# Substitutions in a minibinder against a Roadblock/LC7/MglB protein

The target is a regulator of Ras-like GTPase activity (Roadblock/LC7/MglB family) from Desulfobotulus, possibly a single domain of it.

Target sequence: MKIFSEILSLDNVEGVILLSSGGELISWAFSSDIREKMENKDWGSVFRNTEELGKIVQSFEGMQELEFFFTDKKIMVRNASPNFMIIVMGRSASTDMVRLVSDTLMPQLRKAKKAKKTFGFLKAFDF

Starting binder sequence: GEFKLVFRIPAPDIGGKTVTAEVIMRLNKPIEDTEDELAYKLRKLAEYFIKLIIAVLDATAEPVEDDDDNVREFKVTVVKE

This is the structural model for those sequences.
């Protein structure tokens, strides 16, 4: 399923990660220029202790979005209950455009479910 | 309505120094937690999200894994709009 292609087409958007309410990885996609690095990562260990993320997100009633501003990157987390989406982007990316595009995808993001395949097979996403 | 909460958290940087990352939370309901309850929830949010975010950024940058389990205390600045 290529639901991330619209978001990844936006300038300076580097990657998208979709997690379930229990913190389990549903899917991810990264731009082609960093995809090889991401495909070689042991994602099983990265998402092993993410169940608490879902609980914390749900503890903020009405929370729709988080934006984290780091030195050269920013990360947006969008609430797509029961799921949540993490968007990695450079500081110059337009958060308004990312928000707008992700809003149009919200029904699909909310309905997404973990596939039977393991994390290692997500490299099949091609944007 | 839209409501905003702005706060800052300590976060490891590539250069091995801890920096303060600004975080903006957007909500469609007002925050009804007491100051102490909110501070606790924000600390937990920072602890878990920062670990995940650092792991994701490792794959896109050359990370420095100096510091780890000792997240510095952070100050919470609440801004309502």
């Amino acid at each position: 399923m290529k639901i991330f292609s619209e978001i990844l087409s936006l300038d300076n958007v580097e990657g998208v990660i979709l997690l379930s309410s229990g913190g389990e990885l549903i899917s991810w996609a990264f731009s082609s220029d960093i995809r090889e690095k991401m495909e070689n990562k042991d994602w099983g260990s990265v998402f092993r202790n993410t169940e608490e993320l879902g609980k914390i997100v749900q503890s903020f009633e009405g929370m729709q979005e988080l934006e984290f501003f780091f030195t050269d990157k920013k990360i947006m987390v969008r609430n797509a209950s029961p799921n949540f989406m993490i968007i990695v982007m450079g500081r110059s990316a337009s958060t308004d455009m990312v928000r707008l595009v992700s809003d149009t995808l919200m029904p699909q993001l909310r309905k997404a479910k973990k596939a039977k395949k393991t994390f290692g097979f997500l490299k099949a996403f091609d944007f | 309505g839209e409501f905003k909460l702005v706060f800052r958290i300590p976060a490891p940087d590539i250069g091995g120094k801890t920096v303060t990352a600004e975080v903006i939370m957007r909500l469609n309901k007002p925050i009804e937690d007491t100051e102490d309850e909110l501070a606790y929830k924000l600390r937990k949010l920072a602890e878990y999200f920062i670990k995940l975010i650092i792991a994701v950024l490792d794959a896109t940058a050359e990370p420095v894994e100096d510091d780890d389990d000792n997240v510095r205390e952070f100050k919470v600045t609440v801004v309502k709009e």

All structures and effects on binding described here come from computer prediction, and none has been measured.

## The binder's second strand and its helix

Design 1 introduces Glu22→Ile, Lys41→Leu and Tyr48→Asn into the starting binder, and comes out behind in the prediction. On the helix, Leu41 lacks the lysine's hydrogen bond to the backbone of target Ser59, while the short Asn48 keeps target Leu53 but loses Glu52 and Ile56. On the strand, Ile22 still pairs with target Phe69, so the helix changes are the likelier cause.

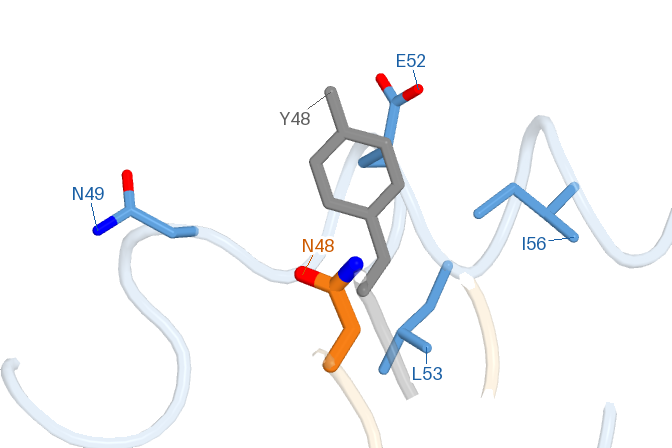
Tyr48→Asn near target Glu52, Leu53 and Ile56, with the old side chain gray, the new one orange and target residues blue. In every panel, a dashed line is a polar contact in that particular model; the discussion ignores those that don't recur across predictions.

Design 2, also made from the starting binder, combines Arg26→Gln, Tyr48→Trp and Ala61→Asp and is predicted to be neutral. Gln26 keeps its backbone pairing but gives up salt bridges to target Glu65 and Glu67. Trp48 spreads across target Val46, Phe47, Thr50, Leu53 and Ile86, and the loop residue Asp61 forms a salt bridge with target Lys37. Gains and losses may cancel.

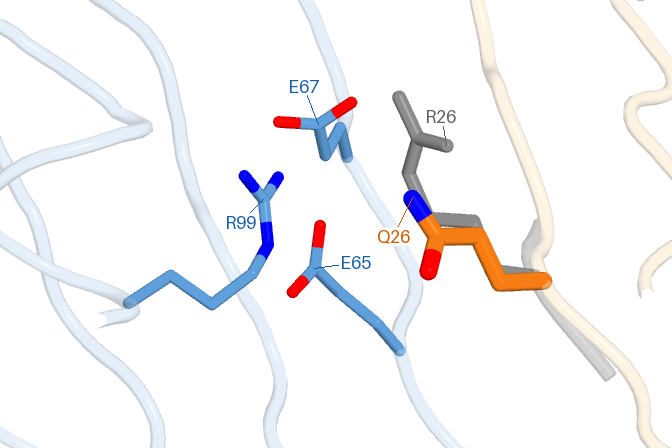
Arg26→Gln beside target Glu65, Glu67 and Arg99.

With Arg26→Thr, Lys41→Arg and Leu57→Phe in design 3, predicted affinity is higher. Thr26 loses the same salt bridges, but also removes a positive charge close to target Arg99. Arg41 adds contact with target Ile56. At the helix end, Phe57 keeps target Lys73 and trades Ile75 for Glu14, Ile34 and Val88, suggesting that a broad ring suits this patch. All three substitutions are carried forward in what is now the best design so far.

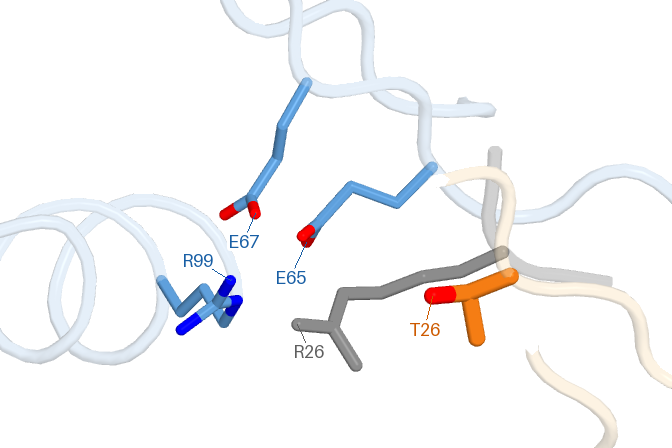
Arg26→Thr beside target Glu65, Glu67 and Arg99.

Design 4 adds Tyr48→Ala, Ile53→Phe and Ala61→Gly, and the modelled interface deteriorates. Ala48 still touches target Leu53 but loses the hydrogen bond to the backbone of target Arg48. Further along the helix, Phe53 exchanges target Lys73 for Phe68, while position 61 has no lasting contact in either form. Removal of the tyrosine ring is a plausible cause.

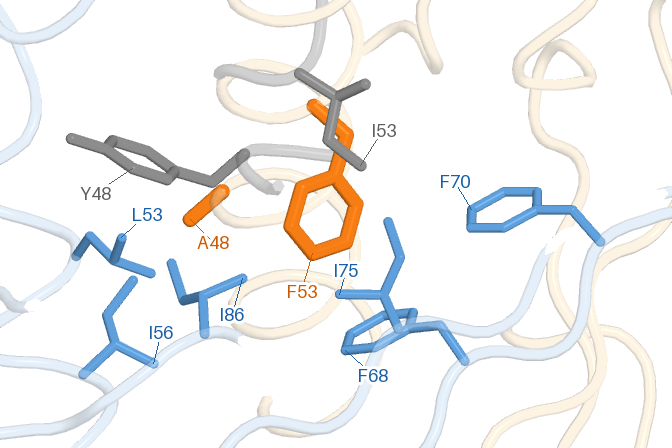
Ile53→Phe and Tyr48→Ala near target Leu53, Phe68, Phe70 and Ile75, with the old binder overlaid on the new pose.

## Around the target's Phe60 loop and Phe68 strand

The loop substitutions Asn28→Thr, Asp33→Ile and Asp66→Ser of design 5 are together predicted to be harmful. Thr28 keeps the backbone pairing with target Gly62, replacing packing against that residue with a further hydrogen bond. Asp33 only grazes target Ser59, and neither Ile33 nor position 66 engages the target. The contacts do not clearly explain this result.

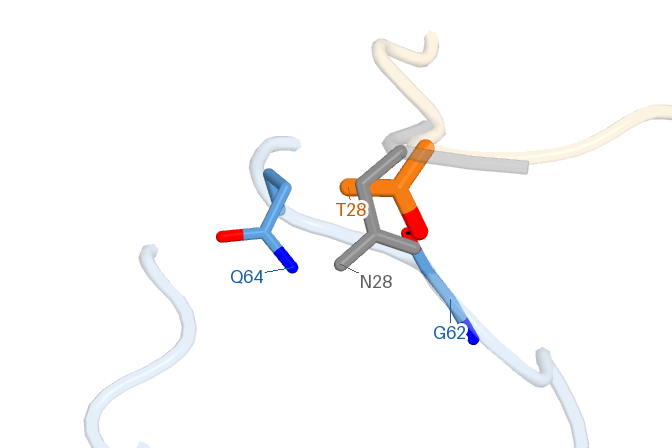
Asn28→Thr next to target Gly62 and Gln64.

Design 6 carries Val23→Tyr, Asn28→Thr and Arg41→Gln, and comes out far behind in the prediction. Where Arg41 lies against target Ile56, Ser59 and Phe60, glutamine reaches only Phe60. Thr28 again loses packing against target Gly62. On the strand, Tyr23 meets target Phe68 just as valine does, so its bulk finds no new partner and may crowd the interface.

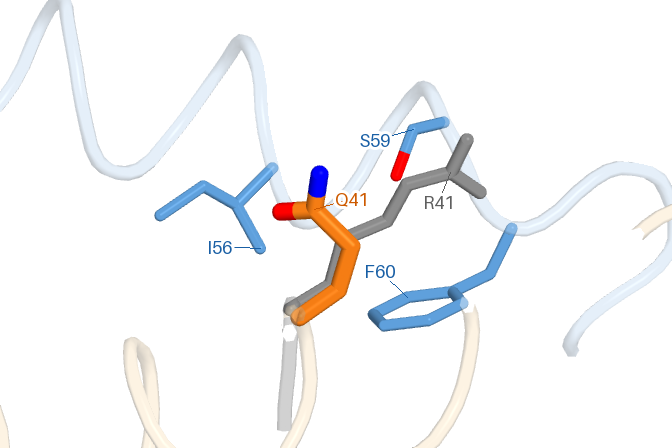
Arg41→Gln with target Ile56, Ser59 and Phe60.

In design 7, Asp13→Leu, Leu45→Phe and Val56→Leu make predicted affinity much lower. Leu13, on the first strand, cannot supply the aspartate's hydrogen bond to target Thr71. In mid-helix, Phe45 gains target Leu53 and Leu66 but leaves Phe60, while Leu56 stays against target Phe30. The ring at 45 may fit less well than leucine despite its wider reach.

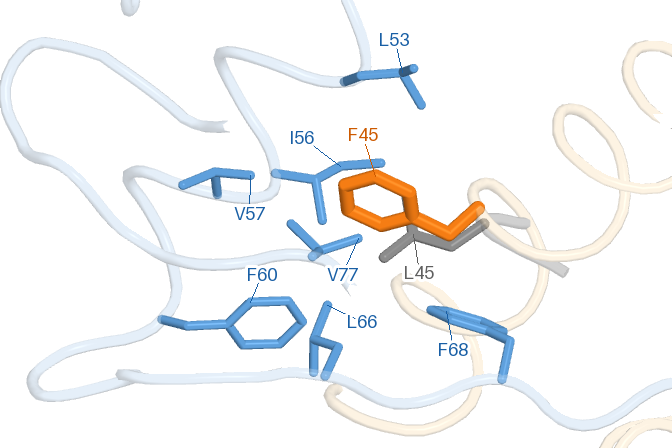
Leu45→Phe among target Leu53, Ile56, Val57, Phe60, Leu66 and Phe68.

Design 8 tests Met25→Glu, Leu42→Phe and Ile50→Tyr, a set predicted to be strongly deleterious. The helix positions 42 and 50 keep their respective target partners, Phe60 and Phe70. The strand residue Met25, however, rests on target Phe60 and Leu66, and glutamate holds neither. A carboxylate is costly to bury among nonpolar groups, which probably contributes.

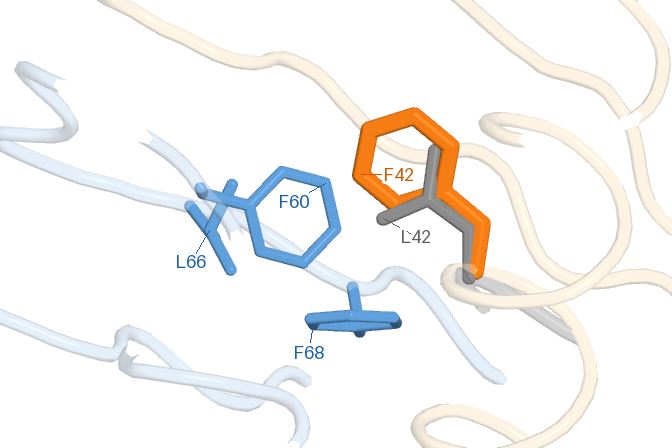
Leu42→Phe near target Phe60, Leu66 and Phe68.

## Along the helix and the paired strands

Design 9 brings Ala21→Val, Ile53→Phe and Ala55→Arg, and the modelled interface improves. Val21 keeps the strand's contact with target Phe70. Phe53 retains target Phe70, Lys73 and Ile75 and adds Val88. Arg55 makes new hydrogen bonds to the backbone of target Ser45 and Val46, a task suited to its long, donor-rich side chain. Because Phe53 also occurs in design 4, it does not guarantee a gain. This becomes the best design so far, and all three substitutions are kept.

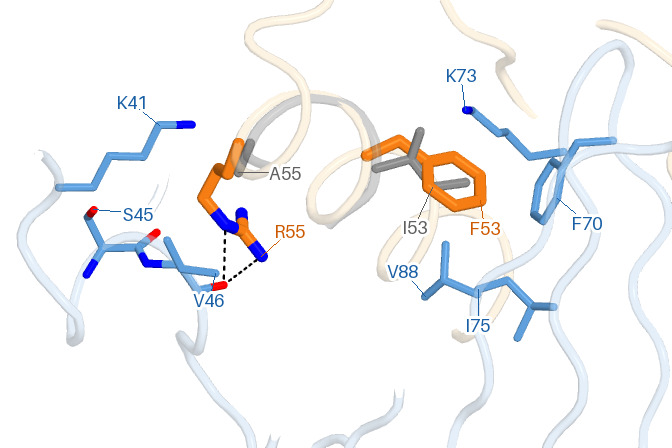
Ile53→Phe and Ala55→Arg with target Ser45, Val46, Phe70, Ile75 and Val88.

Glu22→Lys, Thr26→Asp and Leu45→Val put design 10 far behind in the prediction. The binder shifts and its strand pairing slips: position 22 now bonds to target Glu67 instead of Phe69, and position 26 to target Gly62 instead of Gln64 and Glu65. The smaller Val45 loses target Val57 and Phe68. Repulsion between Asp26 and the target's acidic strand may encourage the slip.

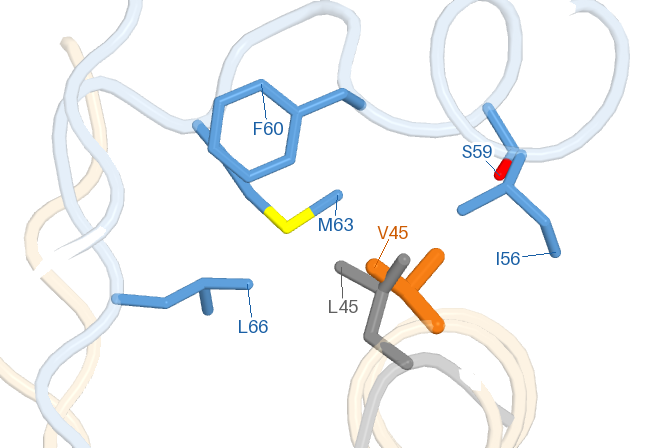
Leu45→Val near target Ile56 and Phe60, with the old binder overlaid on the new pose.

For design 11, with Arg41→Asp, Leu42→Phe and Phe57→Trp, predicted affinity is lower. Trp57 adds a hydrogen bond to target Glu14 and contact with target Phe30, and Phe42 keeps the leucine's partners. Asp41, however, loses target Ser59, and binder Asp13 lets go of target Thr71. These losses may outweigh anything the tryptophan offers.

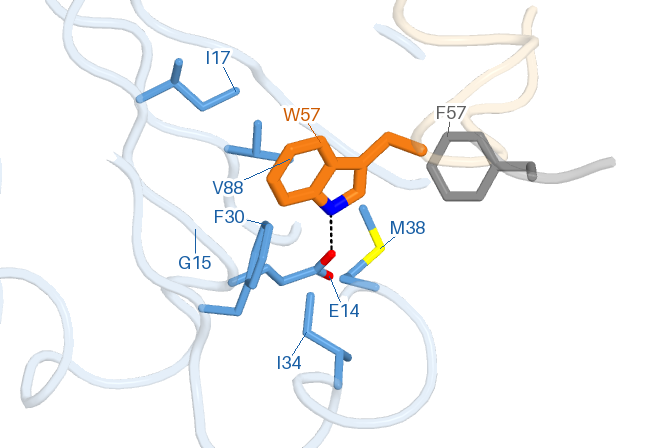
Phe57→Trp near target Glu14, Phe30, Ile34 and Val88, with the old binder overlaid on the new pose.

Design 12 combines Val23→Ala, Leu45→Phe and Ile50→Phe, and the modelled interface deteriorates sharply. Ala23 and Phe50 still touch target Phe68 and Phe70, respectively. Phe45 again leaves target Phe60, this time reaching Leu53 and Val77, and the bonds from Asp13 to target Thr71 disappear. The added rings may be too bulky for the helix to seat as before.

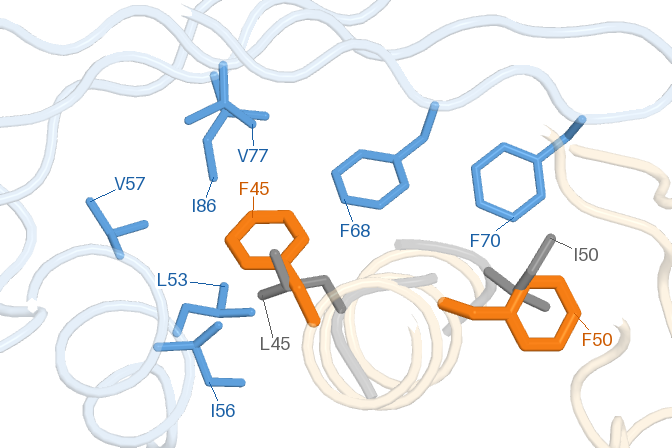
Leu45→Phe and Ile50→Phe with target Leu53, Phe68, Phe70 and Val77.

Leu38→Phe, Arg41→Gln and Tyr48→Met, all on the helix, are jointly predicted to be very harmful in design 13. Phe38 stays on target Phe60, but Gln41 loses target Ser59. Met48 touches target Glu52 and Leu53, without the tyrosine's contact with target Asn49 or its bond to the backbone of target Arg48. The losses at 41 and 48 echo designs 6 and 4, suggesting that these contacts matter.

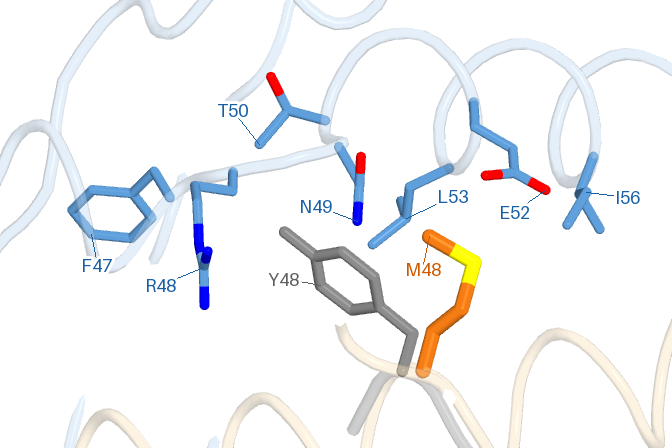
Tyr48→Met near target Arg48, Asn49, Glu52 and Leu53.

## The helix end and the hydrophobic centre

Design 14 makes Arg55→Gln, Val56→Lys and Glu62→Asp, and predicted affinity is much lower. Gln55 keeps none of the arginine's contacts, including the bonds to target Ser45 and Val46. Lys56 leaves target Phe30 for Met38, placing a charge by a nonpolar surface. Binder position 62 has no lasting target contact either way, so the helix end probably accounts for the decline.

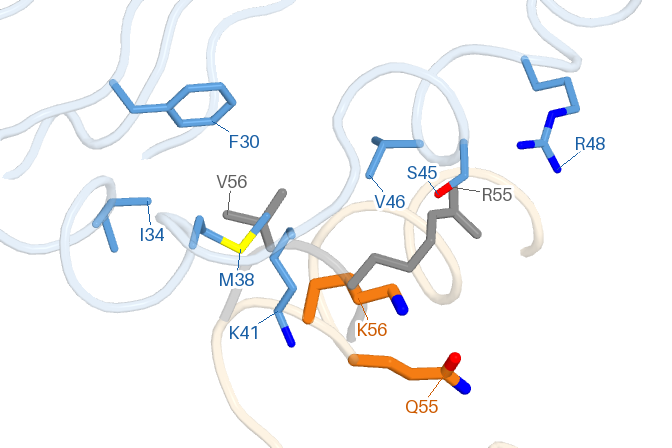
Val56→Lys and Arg55→Gln with target Phe30, Met38, Ser45 and Val46.

With Ile24→Gly, Leu45→Pro and Tyr48→Gln, design 15 comes out far behind in the prediction. Gly24 keeps its backbone pairing but has no side chain to lay on target Phe69. Pro45 retains only target Ile56, Gln48 merely brushes target Leu53, and the binder moves. Proline lacks the amide hydrogen needed in mid-helix, so it may also distort the binder.

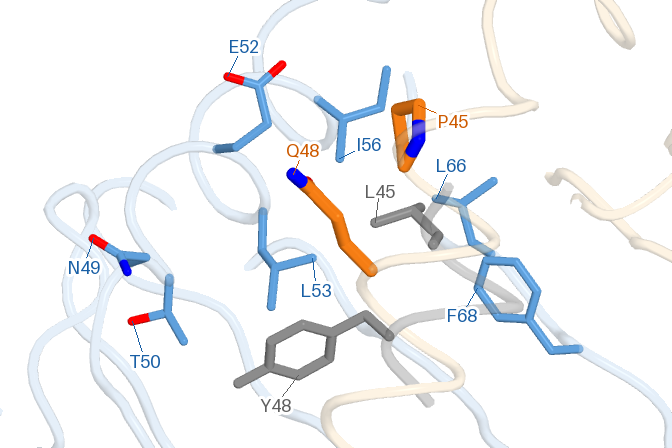
Leu45→Pro and Tyr48→Gln near target Leu53, Ile56 and Phe68.

Design 16 contains Glu22→His, Leu42→Val and Phe57→Arg, which together are predicted to be deleterious. His22 preserves the pairing with target Phe69, but the binder settles differently and Val42 loses target Phe60 and Leu66. Arg57 finds no lasting partner in place of target Glu14, Ile34, Lys73 and Val88. That patch seems to prefer a ring to a flexible cation, despite its glutamate.

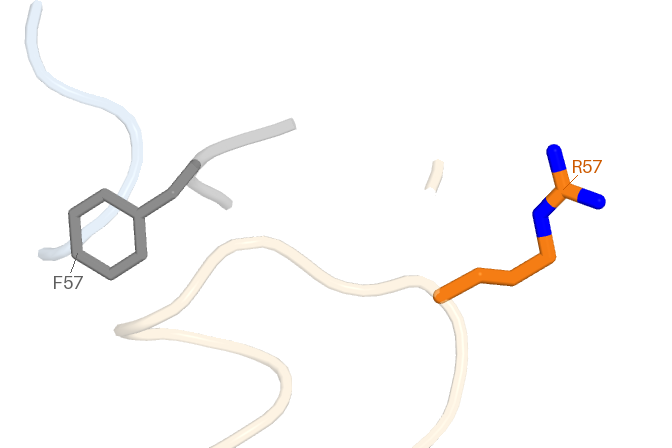
Phe57→Arg, with the old binder overlaid on the new pose and no target residue near enough to draw.

Under Ile24→Arg, Leu38→Ala and Leu45→Glu in design 17, the modelled interface deteriorates. Arg24 and Ala38 keep their predecessors' partners. Glu45 holds target Ile56 but loses Val57, Phe60 and Phe68, and the binder is displaced. As with Glu25 in design 8, the likely difficulty is a charge facing hydrophobic side chains.

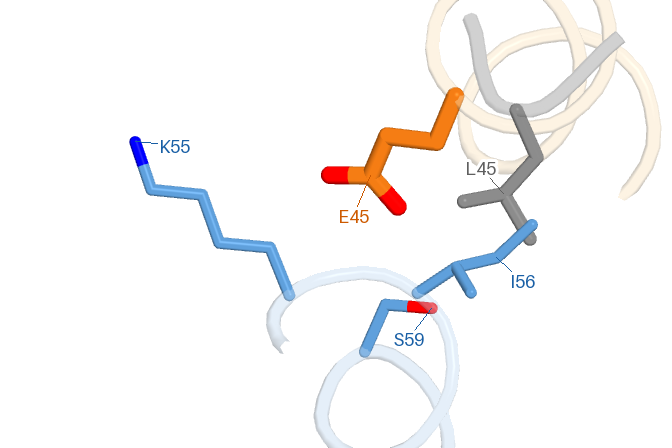
Leu45→Glu near target Lys55, Ile56 and Ser59, with the old binder overlaid on the new pose.

Design 18 introduces Leu45→Tyr, Phe49→Ile and Phe53→Tyr, and predicted affinity is far lower. Tyr45 reaches widely but, like Phe45, misses target Phe60. One helical turn along, Ile49 keeps target Phe68 and Ile75 while losing Phe70, Val77 and Ile86. Tyr53 also loses target Phe70. Reduced aromatic packing and the burial of hydroxyl groups may both contribute.

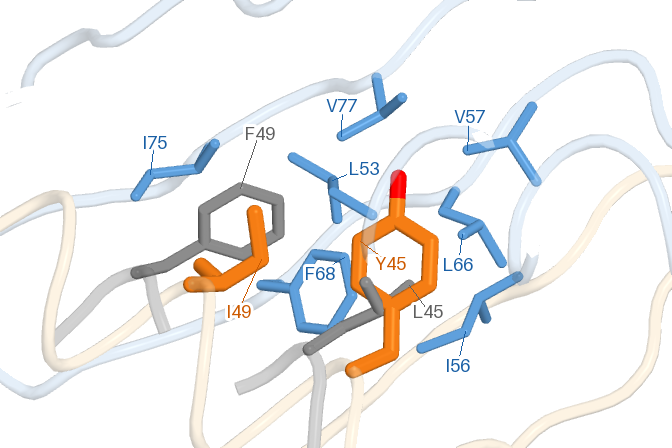
Leu45→Tyr and Phe49→Ile among target Leu53, Val57, Phe68, Ile75 and Val77.

Asp13→Gln, Tyr48→Trp and Asp58→Gln leave design 19 behind in the prediction. Trp48 keeps target Leu53 and the bond to the backbone of target Arg48, though not the contact with Asn49. Gln13 loses the hydrogen bonds to target Thr71, and Gln58, just past the helix, loses the salt bridge to target Lys41. Since Trp48 also appears in the neutral design 2, removal of the aspartates is the likelier cause.

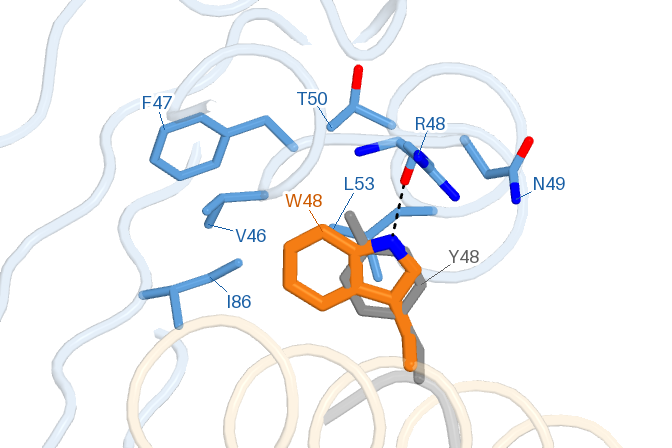
Tyr48→Trp near target Arg48, Asn49 and Leu53.

## The whole interface

The best design overall is design 9, which comes out far ahead of the starting binder in the prediction and has a confidently modelled interface. It carries Arg26→Thr, Lys41→Arg and Leu57→Phe from design 3, together with Ala21→Val, Ile53→Phe and Ala55→Arg.

Final binder sequence: GEFKLVFRIPAPDIGGKTVTVEVIMTLNKPIEDTEDELAYRLRKLAEYFIKLFIRVFDATAEPVEDDDDNVREFKVTVVKE

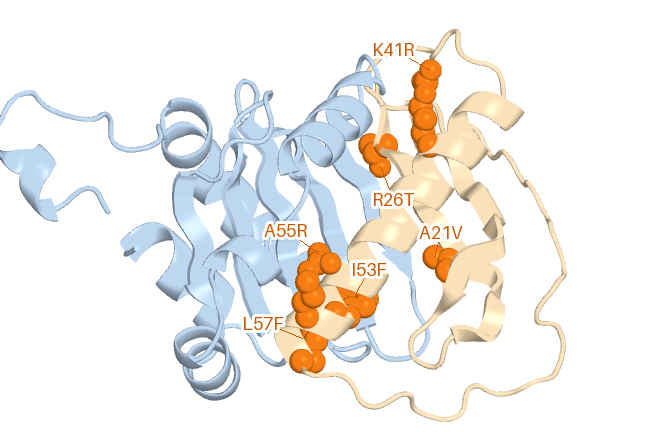
The final complex, with the target pale blue, the binder pale orange and side chains that differ from the start as orange spheres.

Because substitutions come in groups, the preferences at single positions are inferences. The predictions favor a binder whose residues 22 to 28 pair through the backbone with the target stretch from Gly62 to Phe69. Along it, they favor nonpolar side chains at 21, 23 and 25, and an uncharged residue such as threonine at 26.

On the helix, they favor leucine at 42 and 45 against target Phe60 and its neighbors, a large aromatic residue at 48, valine at 56, and phenylalanine at 49, 53 and 57, covering the target surface from Phe68 and Phe70 across to Val88 and Ile34. Polar binder residues line the edges: Arg41 lies by target Ser59, Arg55 bonds to the backbone of target Ser45 and Val46, Asp13 bonds to target Thr71, and Asp58 pairs with target Lys41.

The predictions disfavor designs with a charge at 25, 45, 56 or 57, aspartate at 26, shorter side chains at 41 or 55, or no ring at 48 or 49. Position 45 gives the most often repeated warning: every design that replaces its leucine, whether with a smaller, aromatic, charged or helix-breaking residue, has lower predicted affinity.